Scientist: What is the target, and where does the binder sit?

Colleague: It is a DUF4440 domain-containing protein from Flavobacterium. Its site combines helices, strands and loops, with many aromatic side chains.

Scientist: The target sequence is: MKKLIILIAALTTGIVTAQDKFPETQKELEIKIIALDSLAFEAYNTCDLEKSRTFFTDDVEFYHDKGGISKGCDKLMENMRKHICNGSQKILRKPILSTFEVYPMFGYGAILSGDHEFYIVENGVERKTGTAKFTHLWILENGKWKMSRILSYEHKPAE

The starting 65-residue minibinder is: ERERERERELREAAERVAEDPELAQKYKDWVEDPEEGFAIMTDEERELYEYMKRNGYLAQMFFDI

In silico complex, binder last:
Amino acid sequence: MKKLIILIAALTTGIVTAQDKFPETQKELEIKIIALDSLAFEAYNTCDLEKSRTFFTDDVEFYHDKGGISKGCDKLMENMRKHICNGSQKILRKPILSTFEVYPMFGYGAILSGDHEFYIVENGVERKTGTAKFTHLWILENGKWKMSRILSYEHKPAE
Amino acid sequence: ERERERERELREAAERVAEDPELAQKYKDWVEDPEEGFAIMTDEERELYEYMKRNGYLAQMFFDI
């Protein structure tokens, strides 16, 4: 009886290990958030909209300094489908990692800010279309990291 | 070449759209409702709209994250 109860408790503990916990150090937080940015924008860059959706909260808000405000994950995914991932043309985001800064939002999230570049791919050739600054609010909810607020600003066309 | 000259003119026009909030809003409205936009665009506006769409300016200007 006692040995079986211990075994059952160990099995249930093993089953629940998939959830993220808030990192204990600034260094661990930086590594985590930068890795999440890479995964989210890999989905963006490959136009994997199903995967891309998993990186945003249902109530995500997107603030673009020239394009205005978008509210809700459904609207964000629809705009991505219609305007980013719309056929033979592909838009790519490339981070400028040397500009990245990560700030804890005590126990519940993190801010990532930095610079990134955008490219269009035509016939296998990349052409830079512009640069921007960004600020992302990442939230840790129910063991999953998701972006809840996306600010994209200081958009400049490429020279 | 004439093609290079027209390309520069369209690129410069696209940059003016990006820098002028009222003009940018006009093209954004057309992106959101292209059937209504095509009904009222001038030939010049339509040429610029199609150039911007084809070259990623509309995506970069309004939708990239």

Colleague: All structures and binding changes here are computed predictions, not measurements. Each step modifies the parent, the best design so far.

Scientist: We begin with glutamate 15 to arginine, in the binder's first helix, and aspartate 64 to serine, in its tail. Glu15 rests on target Pro157; Asp64 touches target Phe118 and hydrogen-bonds to His64 and His155. Better, worse or a tie?

Colleague: Predicted better, so both carry forward. Ser64 keeps Phe118 and His155, Arg15 only grazes the target's end, and binder Ile65 trades target Phe56 for Leu76 and Ser152. A small, neutral residue may seat the tail better, but neither substitution is tested alone.

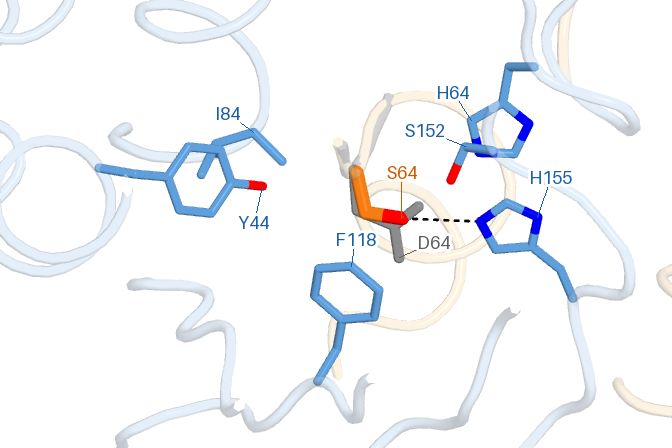
Aspartate 64 (gray) to serine (orange), with target residues in blue, including His64, Phe118 and His155. Only one of the repeated predictions is pictured each time, with dashes for its possible hydrogen bonds; the discussion ignores those that don't recur across predictions.

Scientist: Next come lysine 28 to serine and lysine 53 to arginine. Lys28 lies against target Gly67; Lys53's backbone bonds to target Gln89. Which way does binding move?

Colleague: Downward, in the prediction. Arg53 keeps that bond, but Ser28 hardly reaches Gly67, and binder Phe63 loses target Asn79. Serine may be too short, though either substitution could be responsible.

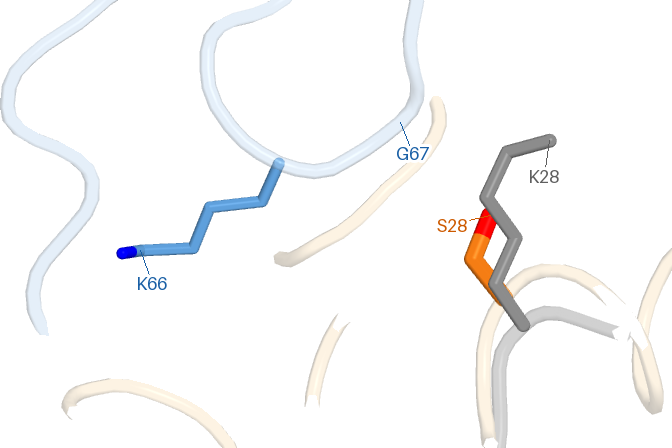
Lysine 28 to serine, beside target Lys66 and Gly67.

Scientist: Take phenylalanine 63 to tyrosine and isoleucine 65 to methionine. Phe63 touches target Asn79 and His83; Ile65 sits among target Phe41, Tyr44, Phe62, Leu76 and Ile150. What is the expected affinity change?

Colleague: An expected increase, giving a new parent. Tyr63 keeps both partners, while Met65 adds target Phe56. Flexible methionine may fill this hydrophobic pocket more fully, although tyrosine could contribute.

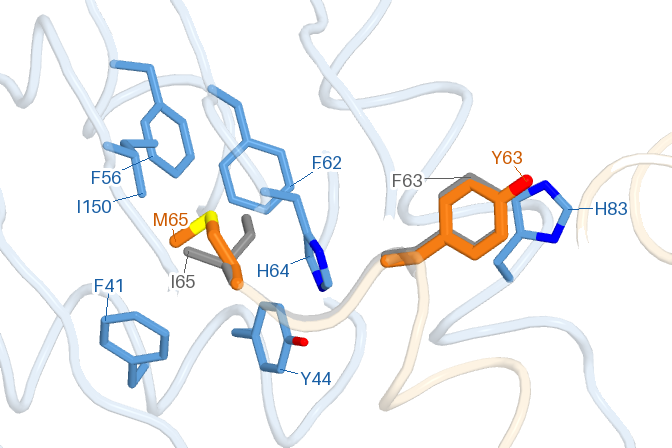
Isoleucine 65 to methionine and phenylalanine 63 to tyrosine, with target Phe41, Tyr44, Phe56 and His83.

Scientist: Binder Phe62, in helix five, lies against target Lys66 and Gly67. Is binding better after phenylalanine 62 to serine, or not?

Colleague: Not. It's predicted to be far worse. Ser62 only brushes target His64 and Gly67, probably leaving bare the loop surface that the ring covers.

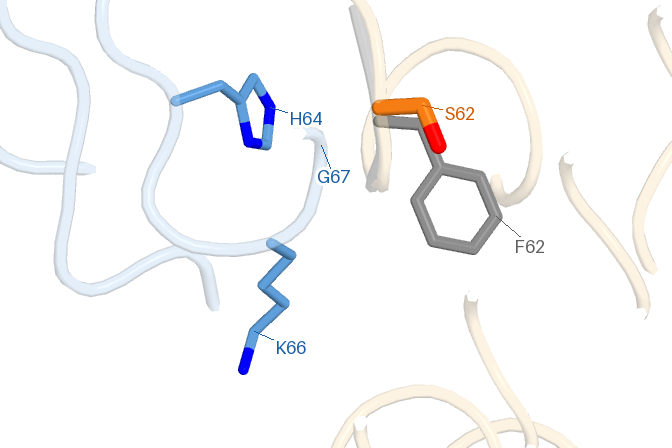
Phenylalanine 62 to serine, near target His64, Lys66 and Gly67.

Scientist: Now methionine 61 to tyrosine with phenylalanine 62 to asparagine. Both original residues touch target Lys66, and Met61's backbone bonds to target His64. Should I expect a boost?

Colleague: No, expect a steep decline. The binder cannot be placed reliably, so contacts offer no explanation. Losing the Phe62 ring again is a plausible contributor.

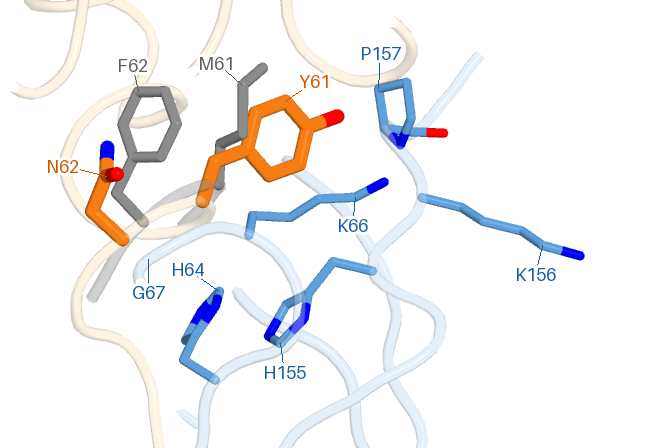
Methionine 61 to tyrosine and phenylalanine 62 to asparagine, with target His64, Lys66 and Gly67.

Scientist: Consider glutamate 32 to aspartate and lysine 53 to aspartate. Glu32, in helix two, grazes target His83; Lys53, in helix four, has its backbone bond to Gln89. Can this variant out-bind the parent?

Colleague: Yes, it is predicted to, and both are kept. The contacts stay the same, so they don't explain the gain.

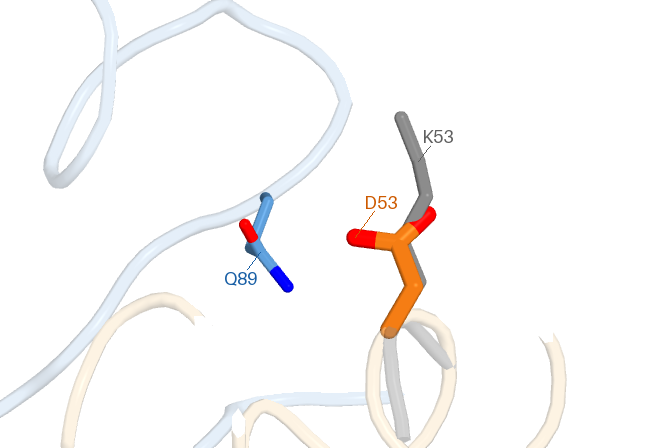
Lysine 53 to aspartate, beside target Gln89.

Scientist: Binder Ala14, in the first helix, has no steady target contact. Is alanine 14 to valine better, worse or a tie?

Colleague: Better, as modelled, and it joins the parent. Val14 meets target Pro157, and the backbones of binder Asn55, Gly56 and Tyr57 gain hydrogen bonds to target Thr129. Valine's extra carbons suit proline's nonpolar ring and may steady the binder's position.

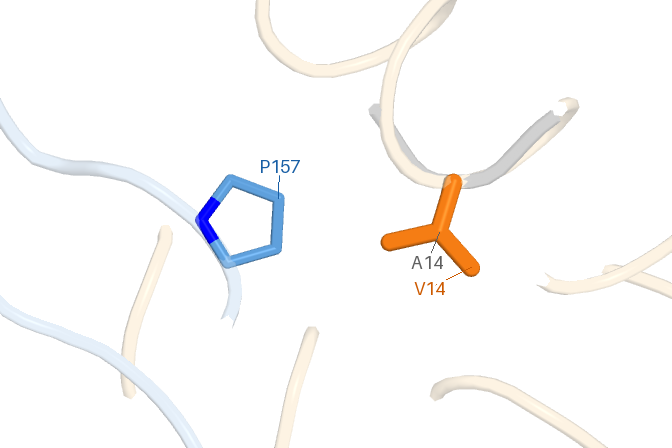
Alanine 14 to valine, beside target Pro157.

Scientist: Binder Gln60 lies across target strand residues Phe118, Thr129 and Gly130. In which direction does glutamine 60 to threonine push binding?

Colleague: Nowhere; predicted binding stays about level, and the parent stands. Thr60 loses Gly130 but keeps Phe118 and hydrogen-bonds to Thr129, perhaps offsetting the loss of the backbone bonds there.

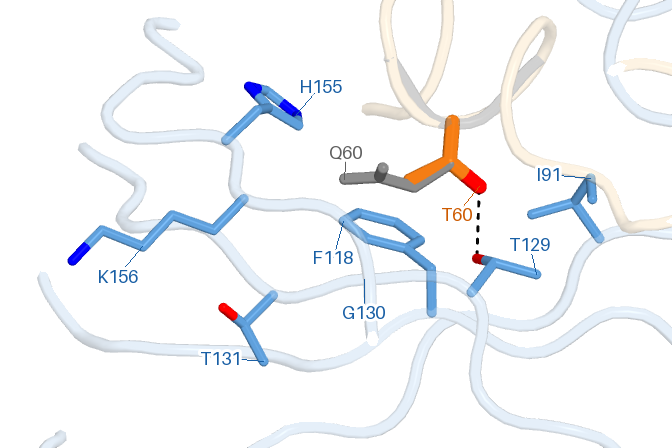
Glutamine 60 to threonine, with target Phe118, Thr129 and Gly130.

Scientist: In this parent, binder Phe62 still covers target Lys66 and Gly67. What affinity change is expected from phenylalanine 62 to serine now?

Colleague: A predicted decrease. Serine again makes only glancing contact. Binder Gln60 gains hydrogen bonds, but these apparently cannot replace the ring and the Thr129 backbone bonds, which also disappear.

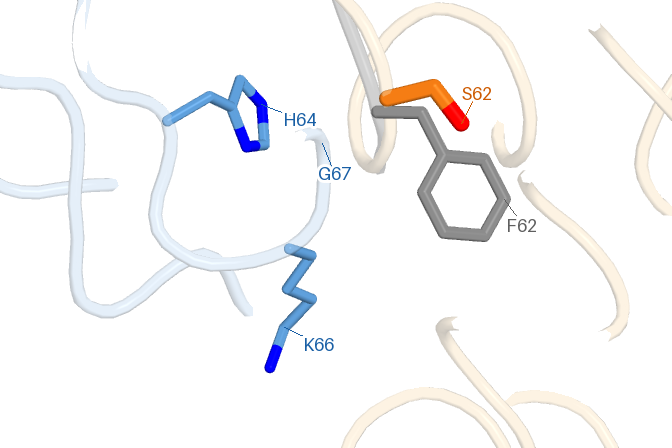
Phenylalanine 62 to serine, alongside target His64, Lys66 and Gly67.

Scientist: Next are methionine 61 to tryptophan and methionine 65 to tryptophan. Met61 now only skims target His64, Lys66 and Gly67, while Met65 occupies the pocket. Is binding better, or not?

Colleague: Not; it's computed to be much worse. Trp61 reaches target Lys66 and Pro157. Trp65 gains target Met77 and Met80 but loses target Phe62, Leu76 and Ile150, plus its backbone bonds to Tyr44 and Ser152. Its bulk may displace the tail, though Trp61 could share the blame.

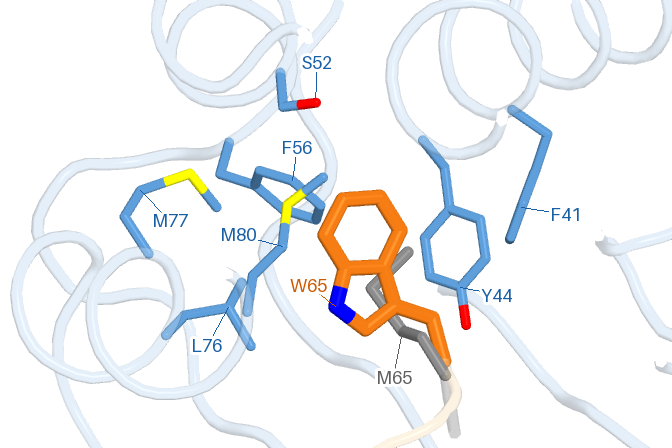
Methionine 65 to tryptophan, among target Phe41, Tyr44, Phe56, Met77 and Met80.

Scientist: In that same pocket, should I expect methionine 65 to valine to boost binding?

Colleague: No, expect little change, so methionine stays. Val65 loses target Phe56 and Leu76, adds Met80 and retains the other hydrophobic partners. The pocket seems to accept a smaller aliphatic side chain.

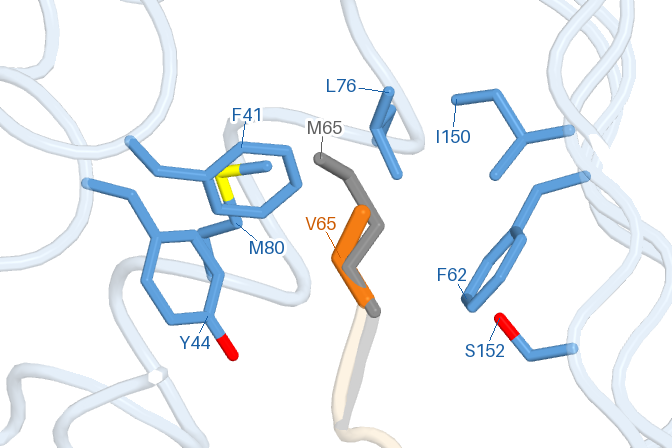
Methionine 65 to valine, among target Phe41, Tyr44, Phe62, Met80 and Ile150.

Scientist: Binder Tyr63 leans on target helix residues Asn79 and His83. With tyrosine 63 to asparagine, can the variant out-bind the parent?

Colleague: No, it roughly ties in the prediction, and tyrosine stays. Asn63 keeps His83 but loses Asn79, suggesting that a ring is optional here.

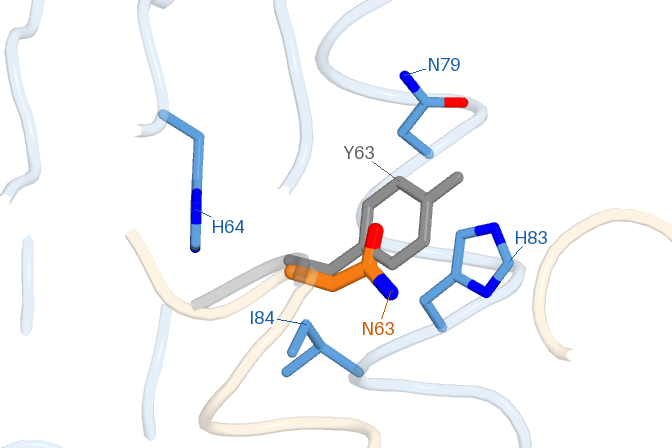
Tyrosine 63 to asparagine, near target Asn79 and His83.

Scientist: Try valine 14 to alanine with tyrosine 63 to isoleucine. Val14 touches target Pro157, and Tyr63 that same helix. Better, worse or a tie?

Colleague: Far worse, by prediction. Ala14 loses Pro157, the Thr129 backbone bonds go, and Ile63 trades target Asn79 for Ile84. Undoing the valine gain probably hurts, and branched isoleucine may add to the cost.

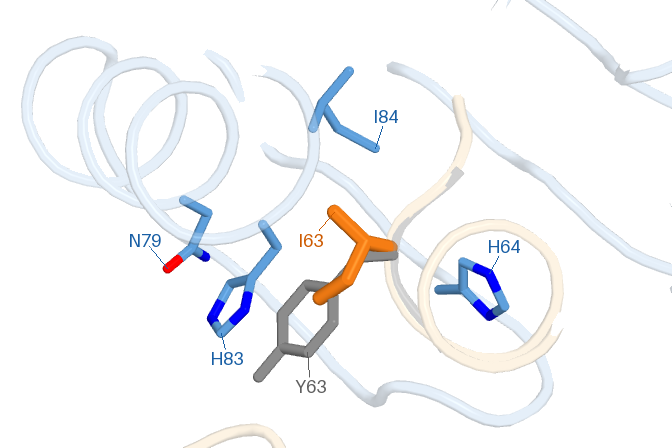
Tyrosine 63 to isoleucine, near target Asn79, His83 and Ile84.

Scientist: Now glycine 56 to serine and methionine 61 to glutamine. Gly56, in a binder loop, bonds through its backbone to target Thr129; Met61 skims the target around Lys66. Which way does binding go?

Colleague: Sharply downward, as computed. Ser56 contacts target Gln89 and Ile91, and Gln61 engages target His64 and Lys66, but the binder's backbone bonds to Gln89 and Thr129 vanish. The loop may need glycine's flexibility, though this pair cannot establish that.

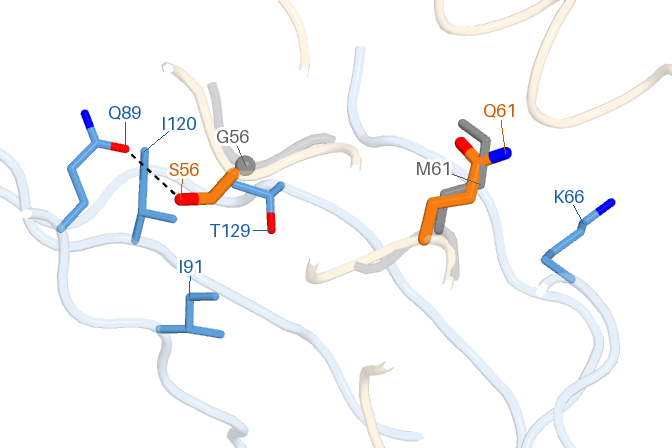
Glycine 56 to serine and methionine 61 to glutamine, with target Lys66, Gln89, Ile91 and Thr129.

Scientist: What affinity change is expected for aspartate 53 to glutamine with glycine 56 to glutamine? The originals make backbone bonds to target Gln89 and Thr129, respectively.

Colleague: A large predicted decrease. Gln53 has no steady contact, Gln56 meets target Gln89, Ile91 and Ile120, and the Thr129 backbone bonds disappear. Again a side chain at 56 may shift the loop, but its effect isn't isolated.

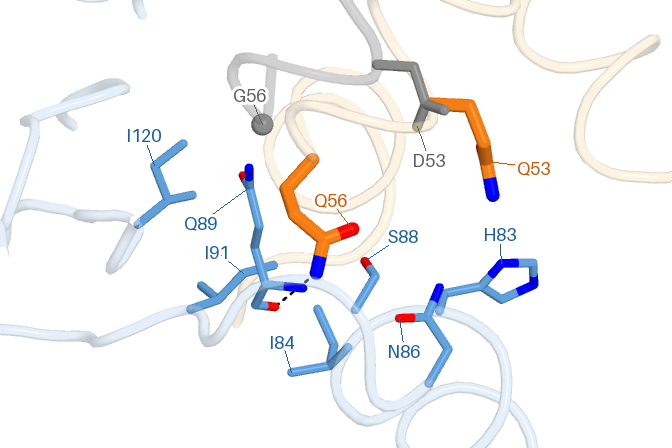
Glycine 56 to glutamine and aspartate 53 to glutamine, with target Gln89, Ile91 and Ile120.

Scientist: Take arginine 15 to leucine and serine 64 to valine. Arg15 now forms a salt bridge with target Glu159; Ser64 touches target Phe118 and bonds to His64 and His155. Is binding better, or not?

Colleague: Not better; it's predicted to be about unchanged, so the parent stands. Leu15 rests on target Pro157, and Val64 on target Ile84 and Phe118. Hydrophobic contact may compensate for the lost polar bonds, including those to Thr129.

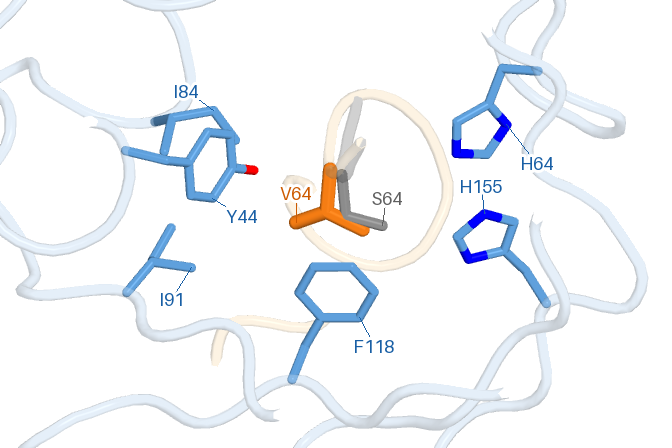
Serine 64 to valine, with target His64, Ile84, Phe118 and His155.

Scientist: Which design is best overall?

Colleague: The one carrying Val14, Arg15, Asp32, Asp53, Tyr63, Ser64 and Met65. Its predicted binding is far better than the start's, with a confidently modelled interface. Its sequence is: ERERERERELREAVRRVAEDPELAQKYKDWVDDPEEGFAIMTDEERELYEYMDRNGYLAQMFYSM

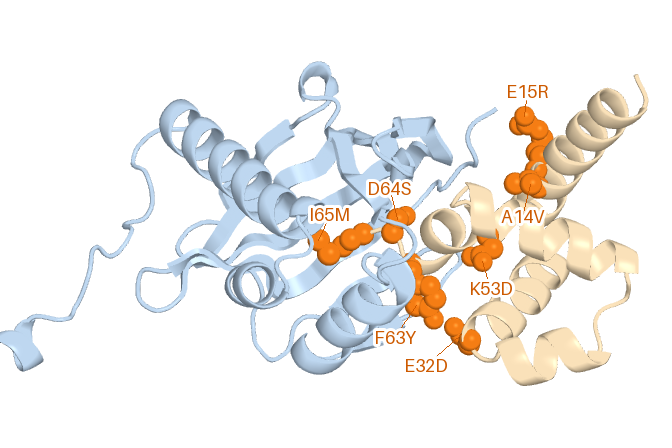
The final complex, with the target pale blue, the binder pale orange and the substituted side chains as orange spheres.

Scientist: So what does this target want from a binder?

Colleague: The predictions favor an aliphatic residue at binder position 65, such as methionine or valine, in the target's aromatic pocket. They also favor phenylalanine at 62 over target Lys66 and Gly67, and valine at 14 against target Pro157. Glycine at 56 looks worth keeping, although some variants lose its Thr129 bond and still tie.

Elsewhere there is latitude: glutamine or threonine at 60, tyrosine or asparagine at 63, and Arg15 with Ser64 or Leu15 with Val64. The predictions argue against serine at 62 and, from paired substitutions only, against asparagine at 62, tryptophan at 65, isoleucine at 63, and replacing Lys28, Gly56 or Met61.